# Side-chain swaps in a minibinder against Bradyrhizobium hydroxyisourate hydrolase

The target is hydroxyisourate hydrolase from Bradyrhizobium.

Target sequence: MRTSRAARPRYGRWARPRRARTKRARPAPEARSSPPGPAAARALAERPCFRLPWPLAHRRNGKVAGGISIHAVDVASGRPAQGLRIEIWRIDPEQLRIAEGRLGANGVLDHPVAHGAGVTAGVYEVLFHLGEFFADSAGFLTVTPFRFRITDIDEHFHLPLKFTRWGYSLFRGA

Starting binder sequence: GFDIFELLRDGSDYFLEQDDPFDWEDFRRFVRYARREIERRVDPRDRPRYERILELFLLGIQFFNDVREFLRRRRRR

A model of the two together, with the target as the first chain:
Amino acid sequence: MRTSRAARPRYGRWARPRRARTKRARPAPEARSSPPGPAAARALAERPCFRLPWPLAHRRNGKVAGGISIHAVDVASGRPAQGLRIEIWRIDPEQLRIAEGRLGANGVLDHPVAHGAGVTAGVYEVLFHLGEFFADSAGFLTVTPFRFRITDIDEHFHLPLKFTRWGYSLFRGA
Amino acid sequence: GFDIFELLRDGSDYFLEQDDPFDWEDFRRFVRYARREIERRVDPRDRPRYERILELFLLGIQFFNDVREFLRRRRRR
């Protein structure tokens, strides 16, 4: 099989058109771009909370036990949603807030809940305080809930929120 | 008038054809360019609608990227 590095897509046209005498650089945006900065690529790929900010005391069957992890990106700015307030509630069988915090610089909630602390079978609701994040008391989005069931506490539940001021997408991630 | 589909096609061609990890700097550049084009070329009364269309598109790109990254992680295992 040929190891085709299929021809790279041409550089996008979202920059202003450049004149032919752009000497310094052909503006092939991706062609000669350095790789994404190591820190940025590492931050996304490694998921800091999964690098064991917590001792690996309890592996079962060679797997890291369950948990609920949160990652959020403000898509319109293209940046992680640092500072977004999150609440995680178990609402059935009993109503209990099992986690609360603000997302870090990488847009991830750094909390033991990501490794299973406080997670039992039940119905959960995660609250994303988007109105507060945008600091807009008249804004369209206020608090966005996401309700889901956990039956097998050994499964991990990753919630990758992508949002703008006017909407969001959220689904159980990998 | 301004043809937003042409703008969106350029974005999708670039971001959906990438084989490397998602490039957030290129994404932010695209967003800035698109907002400037809307501000320059769209009648002020229509700008909010065009901004909403753009933001819906941006969510779609991100959804695609999430799926693509999920598949890449599975292959690495």

All structures and binding effects here are computed, and none is measured experimentally.

## 1. W24→N

The first mutant replaces W24 in the binder's second helix. Its contacts are unknown because the starting design has no reliable placement on the target. W24→N yields a binder predicted to grip less firmly than the starting design. Placement stays uncertain, but losing a large aromatic surface may be the cost.

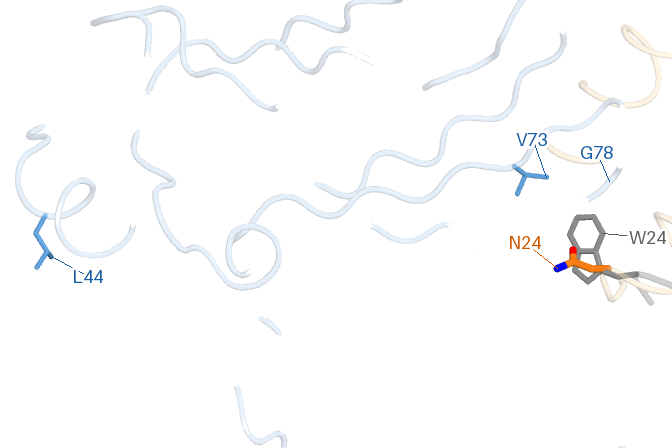
W24→N with target L44, V73 and G78; close-ups show the old side chain in gray, the new one in orange and target residues in blue. Throughout, dashed lines are the polar contacts of just the one model drawn; the discussion ignores those that don't recur across predictions.

## 2. D13→R

This swap reverses a charge in the binder's first helix, where D13 has no established partner. The predicted effect is negligible. The mutant also lacks a dependable binding mode, and the starting design is kept.

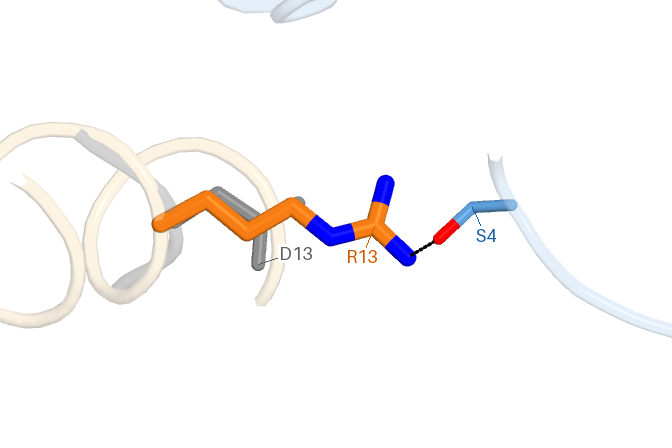
D13→R with target S4, the old binder overlaid on the new pose.

## 3. L58→A

Binder L58, in the third helix, has no assignable contacts. Against the starting design, L58→A is predicted to make a poorer binder. The complex remains unresolved, though alanine may remove hydrophobic bulk that supports the helix.

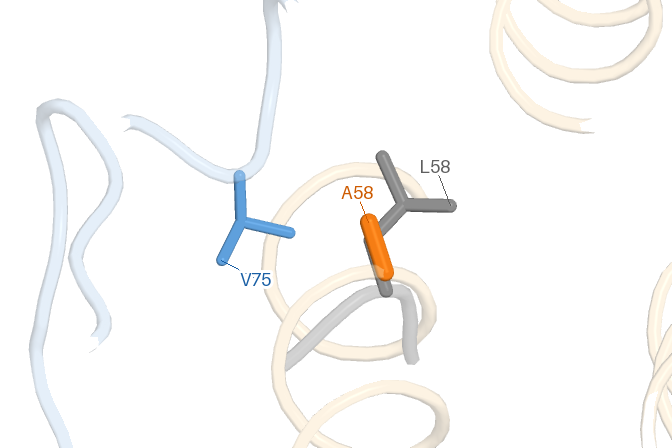
L58→A with target V75, the old binder overlaid on the new pose.

## 4. F63→I/D66→I/R73→Q

These swaps remove an aromatic ring and two charges from the binder's third helix, all without known partners. Together they loosen predicted binding. No reliable pose emerges, and the loss cannot be assigned to one swap.

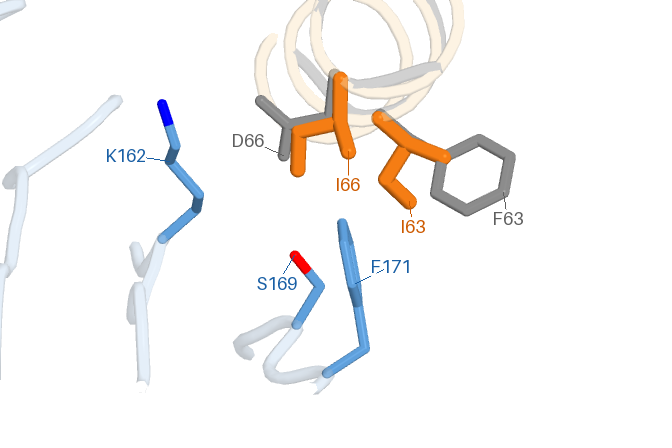
F63→I and D66→I with target K162, S169 and F171, the old binder overlaid on the new pose.

## 5. E17→K

Binder E17 is a first-helix acid with undefined contacts. E17→K yields a binder expected to grip about as firmly as the starting design. The charge reversal does not settle the pose and is not kept.

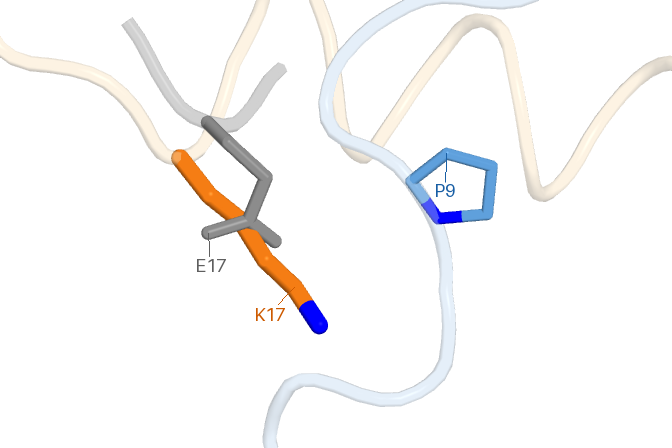
E17→K with target P9.

## 6. Y14→W/E17→P/R28→F

This mutant alters two residues in the binder's first helix and one in its second, none with established contacts. The computed verdict is detrimental. Placement is again uncertain. Proline may disturb the helix, but its effect is not separated from the other two.

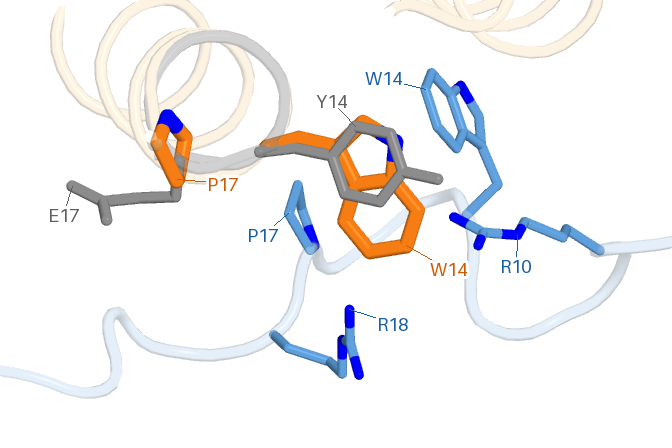
Y14→W and E17→P with target R10, W14, P17 and R18, the old binder overlaid on the new pose.

## 7. F27→Y

The swap adds a hydroxyl to binder F27, a second-helix residue with no defined partner. Against the starting design, F27→Y is predicted to make a better binder.

The complex now has a credible pose, with Y27 hydrogen-bonded to the backbone of target V75 and resting against G78. Tyrosine keeps the ring while adding a directional bond that phenylalanine cannot form, which probably helps fix the binder in place. This mutant becomes the best design so far.

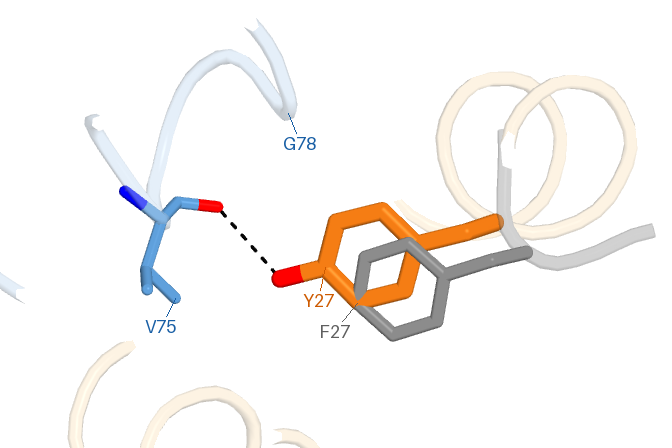
F27→Y with target V75 and G78.

## 8. D20→E/Q62→V

Binder D20, in a loop, forms a salt bridge with target R24, while binder Q62, in the third helix, lies against target V75 and K162. Introduced into the best design so far, the pair tightens predicted binding.

The pose shifts and E20 pairs with target R18 instead. V62 keeps both of glutamine's neighbors, and its nonpolar side chain may better suit V75 and the hydrocarbon stem of K162. This comparison alone cannot divide the credit, and both swaps are carried forward.

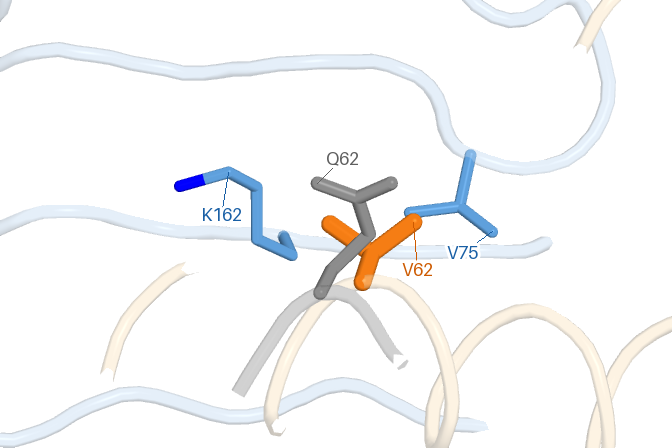
Q62→V with target V75 and K162.

## 9. E20→D

This reversion shortens the binder acid paired with target R18. It yields a binder predicted to grip about as firmly as the best design so far.

D20 only grazes R18, and binder P21 loses contact with target A25. The salt bridge thus seems dispensable, which points to Q62→V as the main source of the preceding gain. E20 stays.

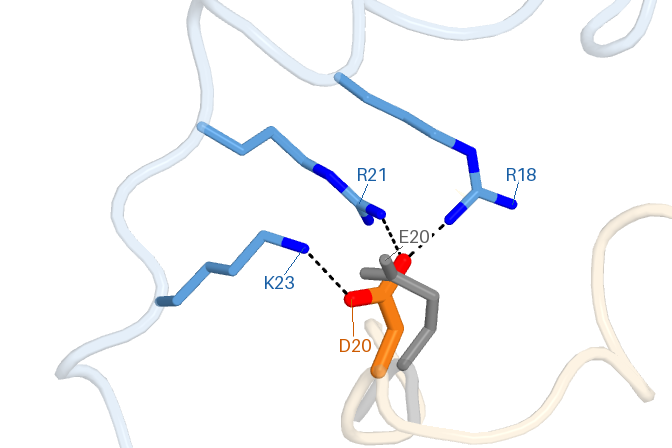
E20→D with target R18, R21 and K23.

## 10. W24→M/R52→F/D66→V

Binder W24 covers target P27, A28, V73 and G78. In the binder's third helix, R52 rests on target W166, and D66 forms a salt bridge with target K162 while touching F171. The computed verdict on the triple swap is strongly detrimental.

The mutant has no reliable pose. Loss of the broad tryptophan ring or of the salt bridge could each contribute, but neither is isolated here.

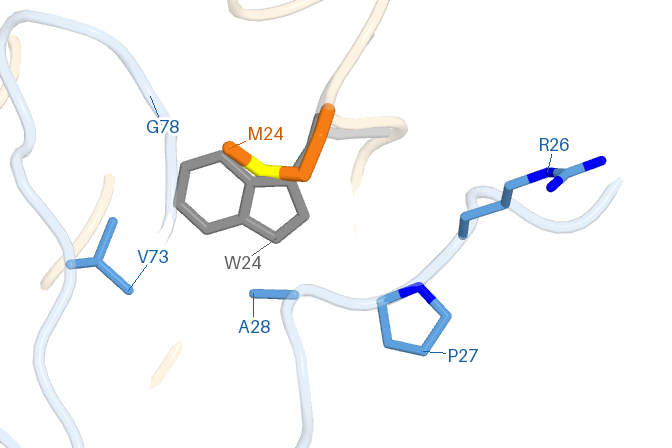
W24→M with target R26, P27, A28, V73 and G78, the mutant overlaid on the earlier design's pose.

## 11. R52→K/L59→A/D66→Y

Binder R52 and D66 start with the same partners, and binder L59 sits against target V75, K162 and Y168. Against the best design so far, this combination is predicted to make a much poorer binder.

A defined placement is again lost. Lysine preserves the charge at 52, so the shrunken side chain at 59 and the missing acid at 66 are likelier causes, although the swaps are not tested separately.

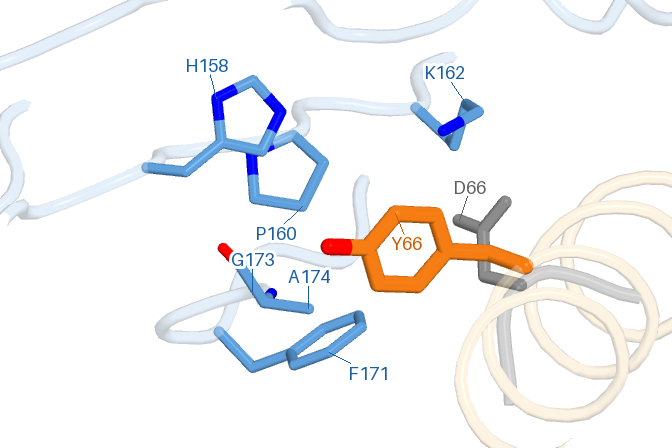
D66→Y with target H158, P160, K162, F171, G173 and A174, the mutant overlaid on the earlier design's pose.

## 12. L58→V

Binder L58 makes only marginal contact with target V75. Built into the best design so far, L58→V greatly loosens predicted binding.

V58 brushes V75 in the same way, so the contacts do not explain the loss. Since alanine also fares worse here, leucine's bulk may support the binder's own fold.

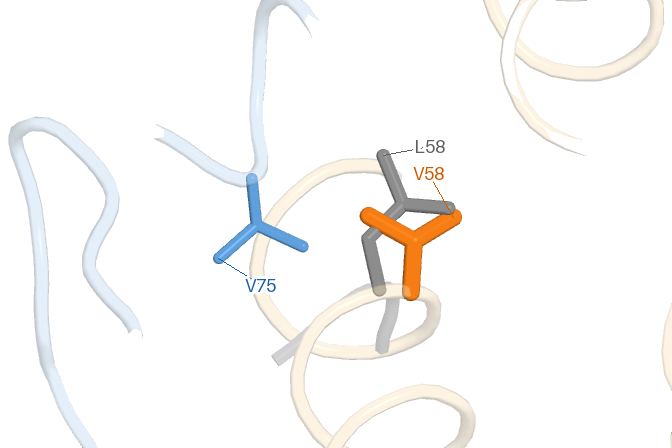
L58→V with target V75.

## 13. F70→M

Binder F70, in the third helix, touches A174 at the target's C-terminus. F70→M yields a binder expected to grip more firmly than the best design so far.

M70 reaches target F171 and G173 as well as A174, suggesting that a flexible chain follows this loop better than a rigid ring. The gain comes despite lost contacts between binder P21 and target A25 and between binder Y33 and target R13. M70 is carried forward.

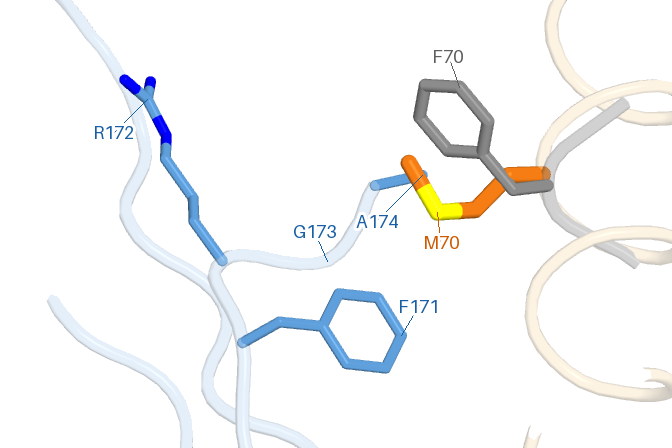
F70→M with target F171, R172, G173 and A174.

## 14. F30→Y

Binder F30, in the second helix, lies against target W14. The computed verdict on adding a hydroxyl is inconsequential.

Y30 keeps that contact but gains no hydrogen bond to the target, unlike Y27. Binder Y33 regains target R13, while binder M70 loses target G173. The swap is not kept.

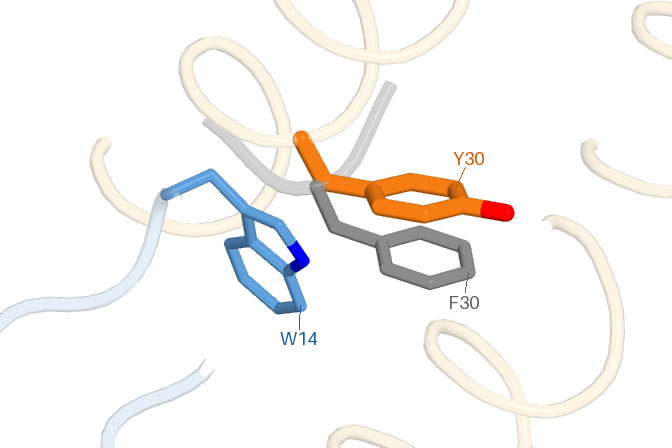
F30→Y with target W14.

## 15. F30→Y/F64→Y

The swap at binder F30, which touches target W14, is now paired with one at F64, a third-helix residue without a stable target partner. Against the best design so far, the pair is predicted to leave binding essentially unchanged.

The pose shifts, neither tyrosine holds a steady target contact, and binder M70 leaves target G173 and A174. These contacts may be individually expendable. Neither swap is kept.

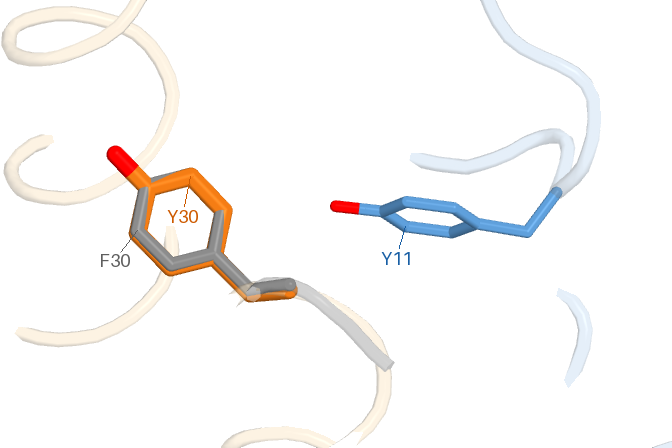
F30→Y with target Y11, the old binder overlaid on the new pose.

## 16. E6→V

Binder E6, in the first helix, lies against target R8 and forms a salt bridge with it. Placed in the best design so far, E6→V sharply loosens predicted binding.

V6 has no lasting target contact, and binder M70 loses target G173 and A174. Valine cannot pair with arginine, so the swap probably removes a tether to the target's basic N-terminal stretch.

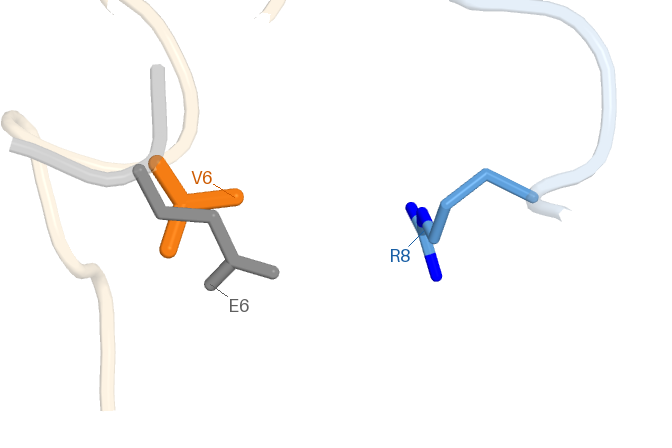
E6→V with target R8.

## 17. F63→I

Binder F63 rests on target F171. F63→I alone yields a binder predicted to grip about as firmly as the best design so far.

I63 touches target S169 instead, and binder D66 and M70 both lose F171. An aromatic ring thus appears optional here, hinting that the other swaps caused the loss in mutant 4, although that background differs. F63 stays.

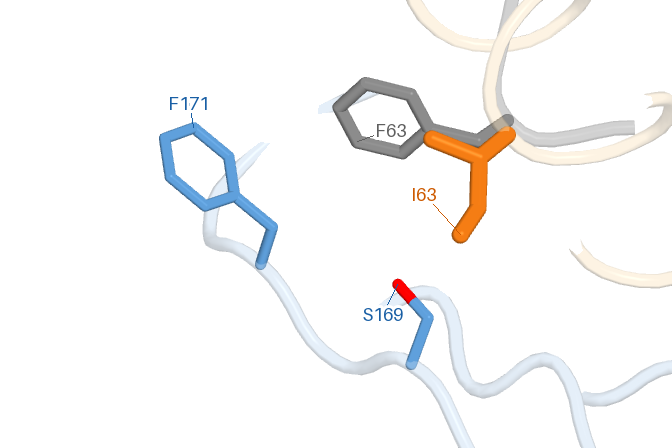
F63→I with target S169 and F171.

## 18. D13→E/R52→K/R72→Y

Binder D13 grazes target Y11, binder R52 rests on target W166, and binder R72, in the third helix, has no stable target partner. The computed verdict on the combination is strongly beneficial.

E13 grazes target R10, K52 keeps W166, and Y72 holds no steady target contact. Binder L59 and V62 lose target V75, and binder M70 loses target F171. These contacts do not explain the gain, and no single swap can be credited. All three are kept.

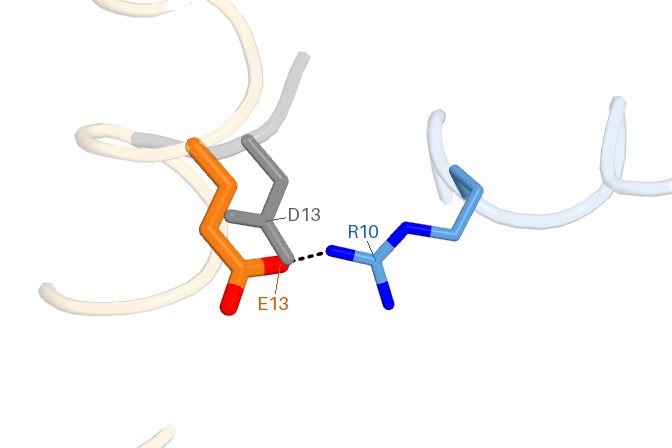
D13→E with target R10.

## The final design and what the target favors

Mutant 18 is the best design overall. It carries D13→E/D20→E/F27→Y/R52→K/Q62→V/F70→M/R72→Y, has a confidently modelled interface, and is predicted to bind far better than the starting design.

Final binder sequence: GFDIFELLRDGSEYFLEQDEPFDWEDYRRFVRYARREIERRVDPRDRPRYEKILELFLLGIVFFNDVREMLYRRRRR

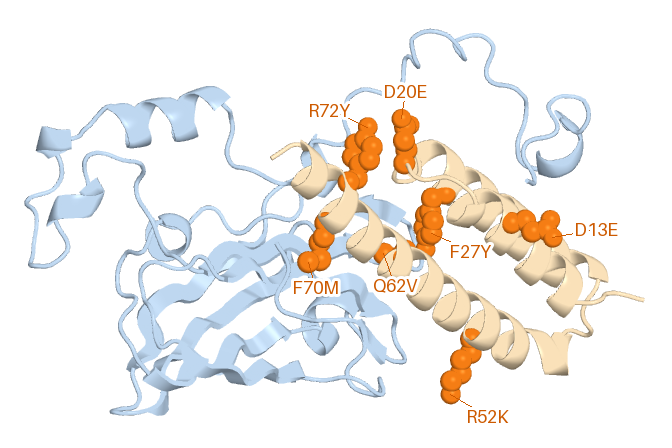
The final complex, with the target in pale blue, the binder in pale orange and side chains that differ from the start as orange spheres.

The predictions favor aromatic residues on the binder's first two helices. Tyrosine at 27 has the clearest support, bonding to the backbone of target V75. Beside it, binder W24 covers target V73 and G78, and binder R28 hydrogen-bonds to the G78 backbone. Binder Y14, F15, F30 and Y33 gather around target W14, with Y14 also touching target Y11.

On the third helix, the predictions favor nonpolar side chains beside an acid. Binder L59, V62 and D66 converge on target K162, with D66 supplying the salt bridge. L59 also meets target Y168 and S169, while F63, where isoleucine is tolerated, lies on target F171. Binder K52 rests on target W166, and binder E55 on target A76 and T164. Methionine is preferred to phenylalanine at 70, although its contacts are not a firm part of the final interface.

The predictions argue against shrinking binder W24 or L58 and against replacing the acid at 6 with valine. Every mutant lacking D66 also fares worse, though always with other swaps present. Extra hydroxyls without a bonding partner bring no predicted gain. Binder R28 and R29 sit near target R79 and R16, respectively, so further positive charge there would be expected to add repulsion.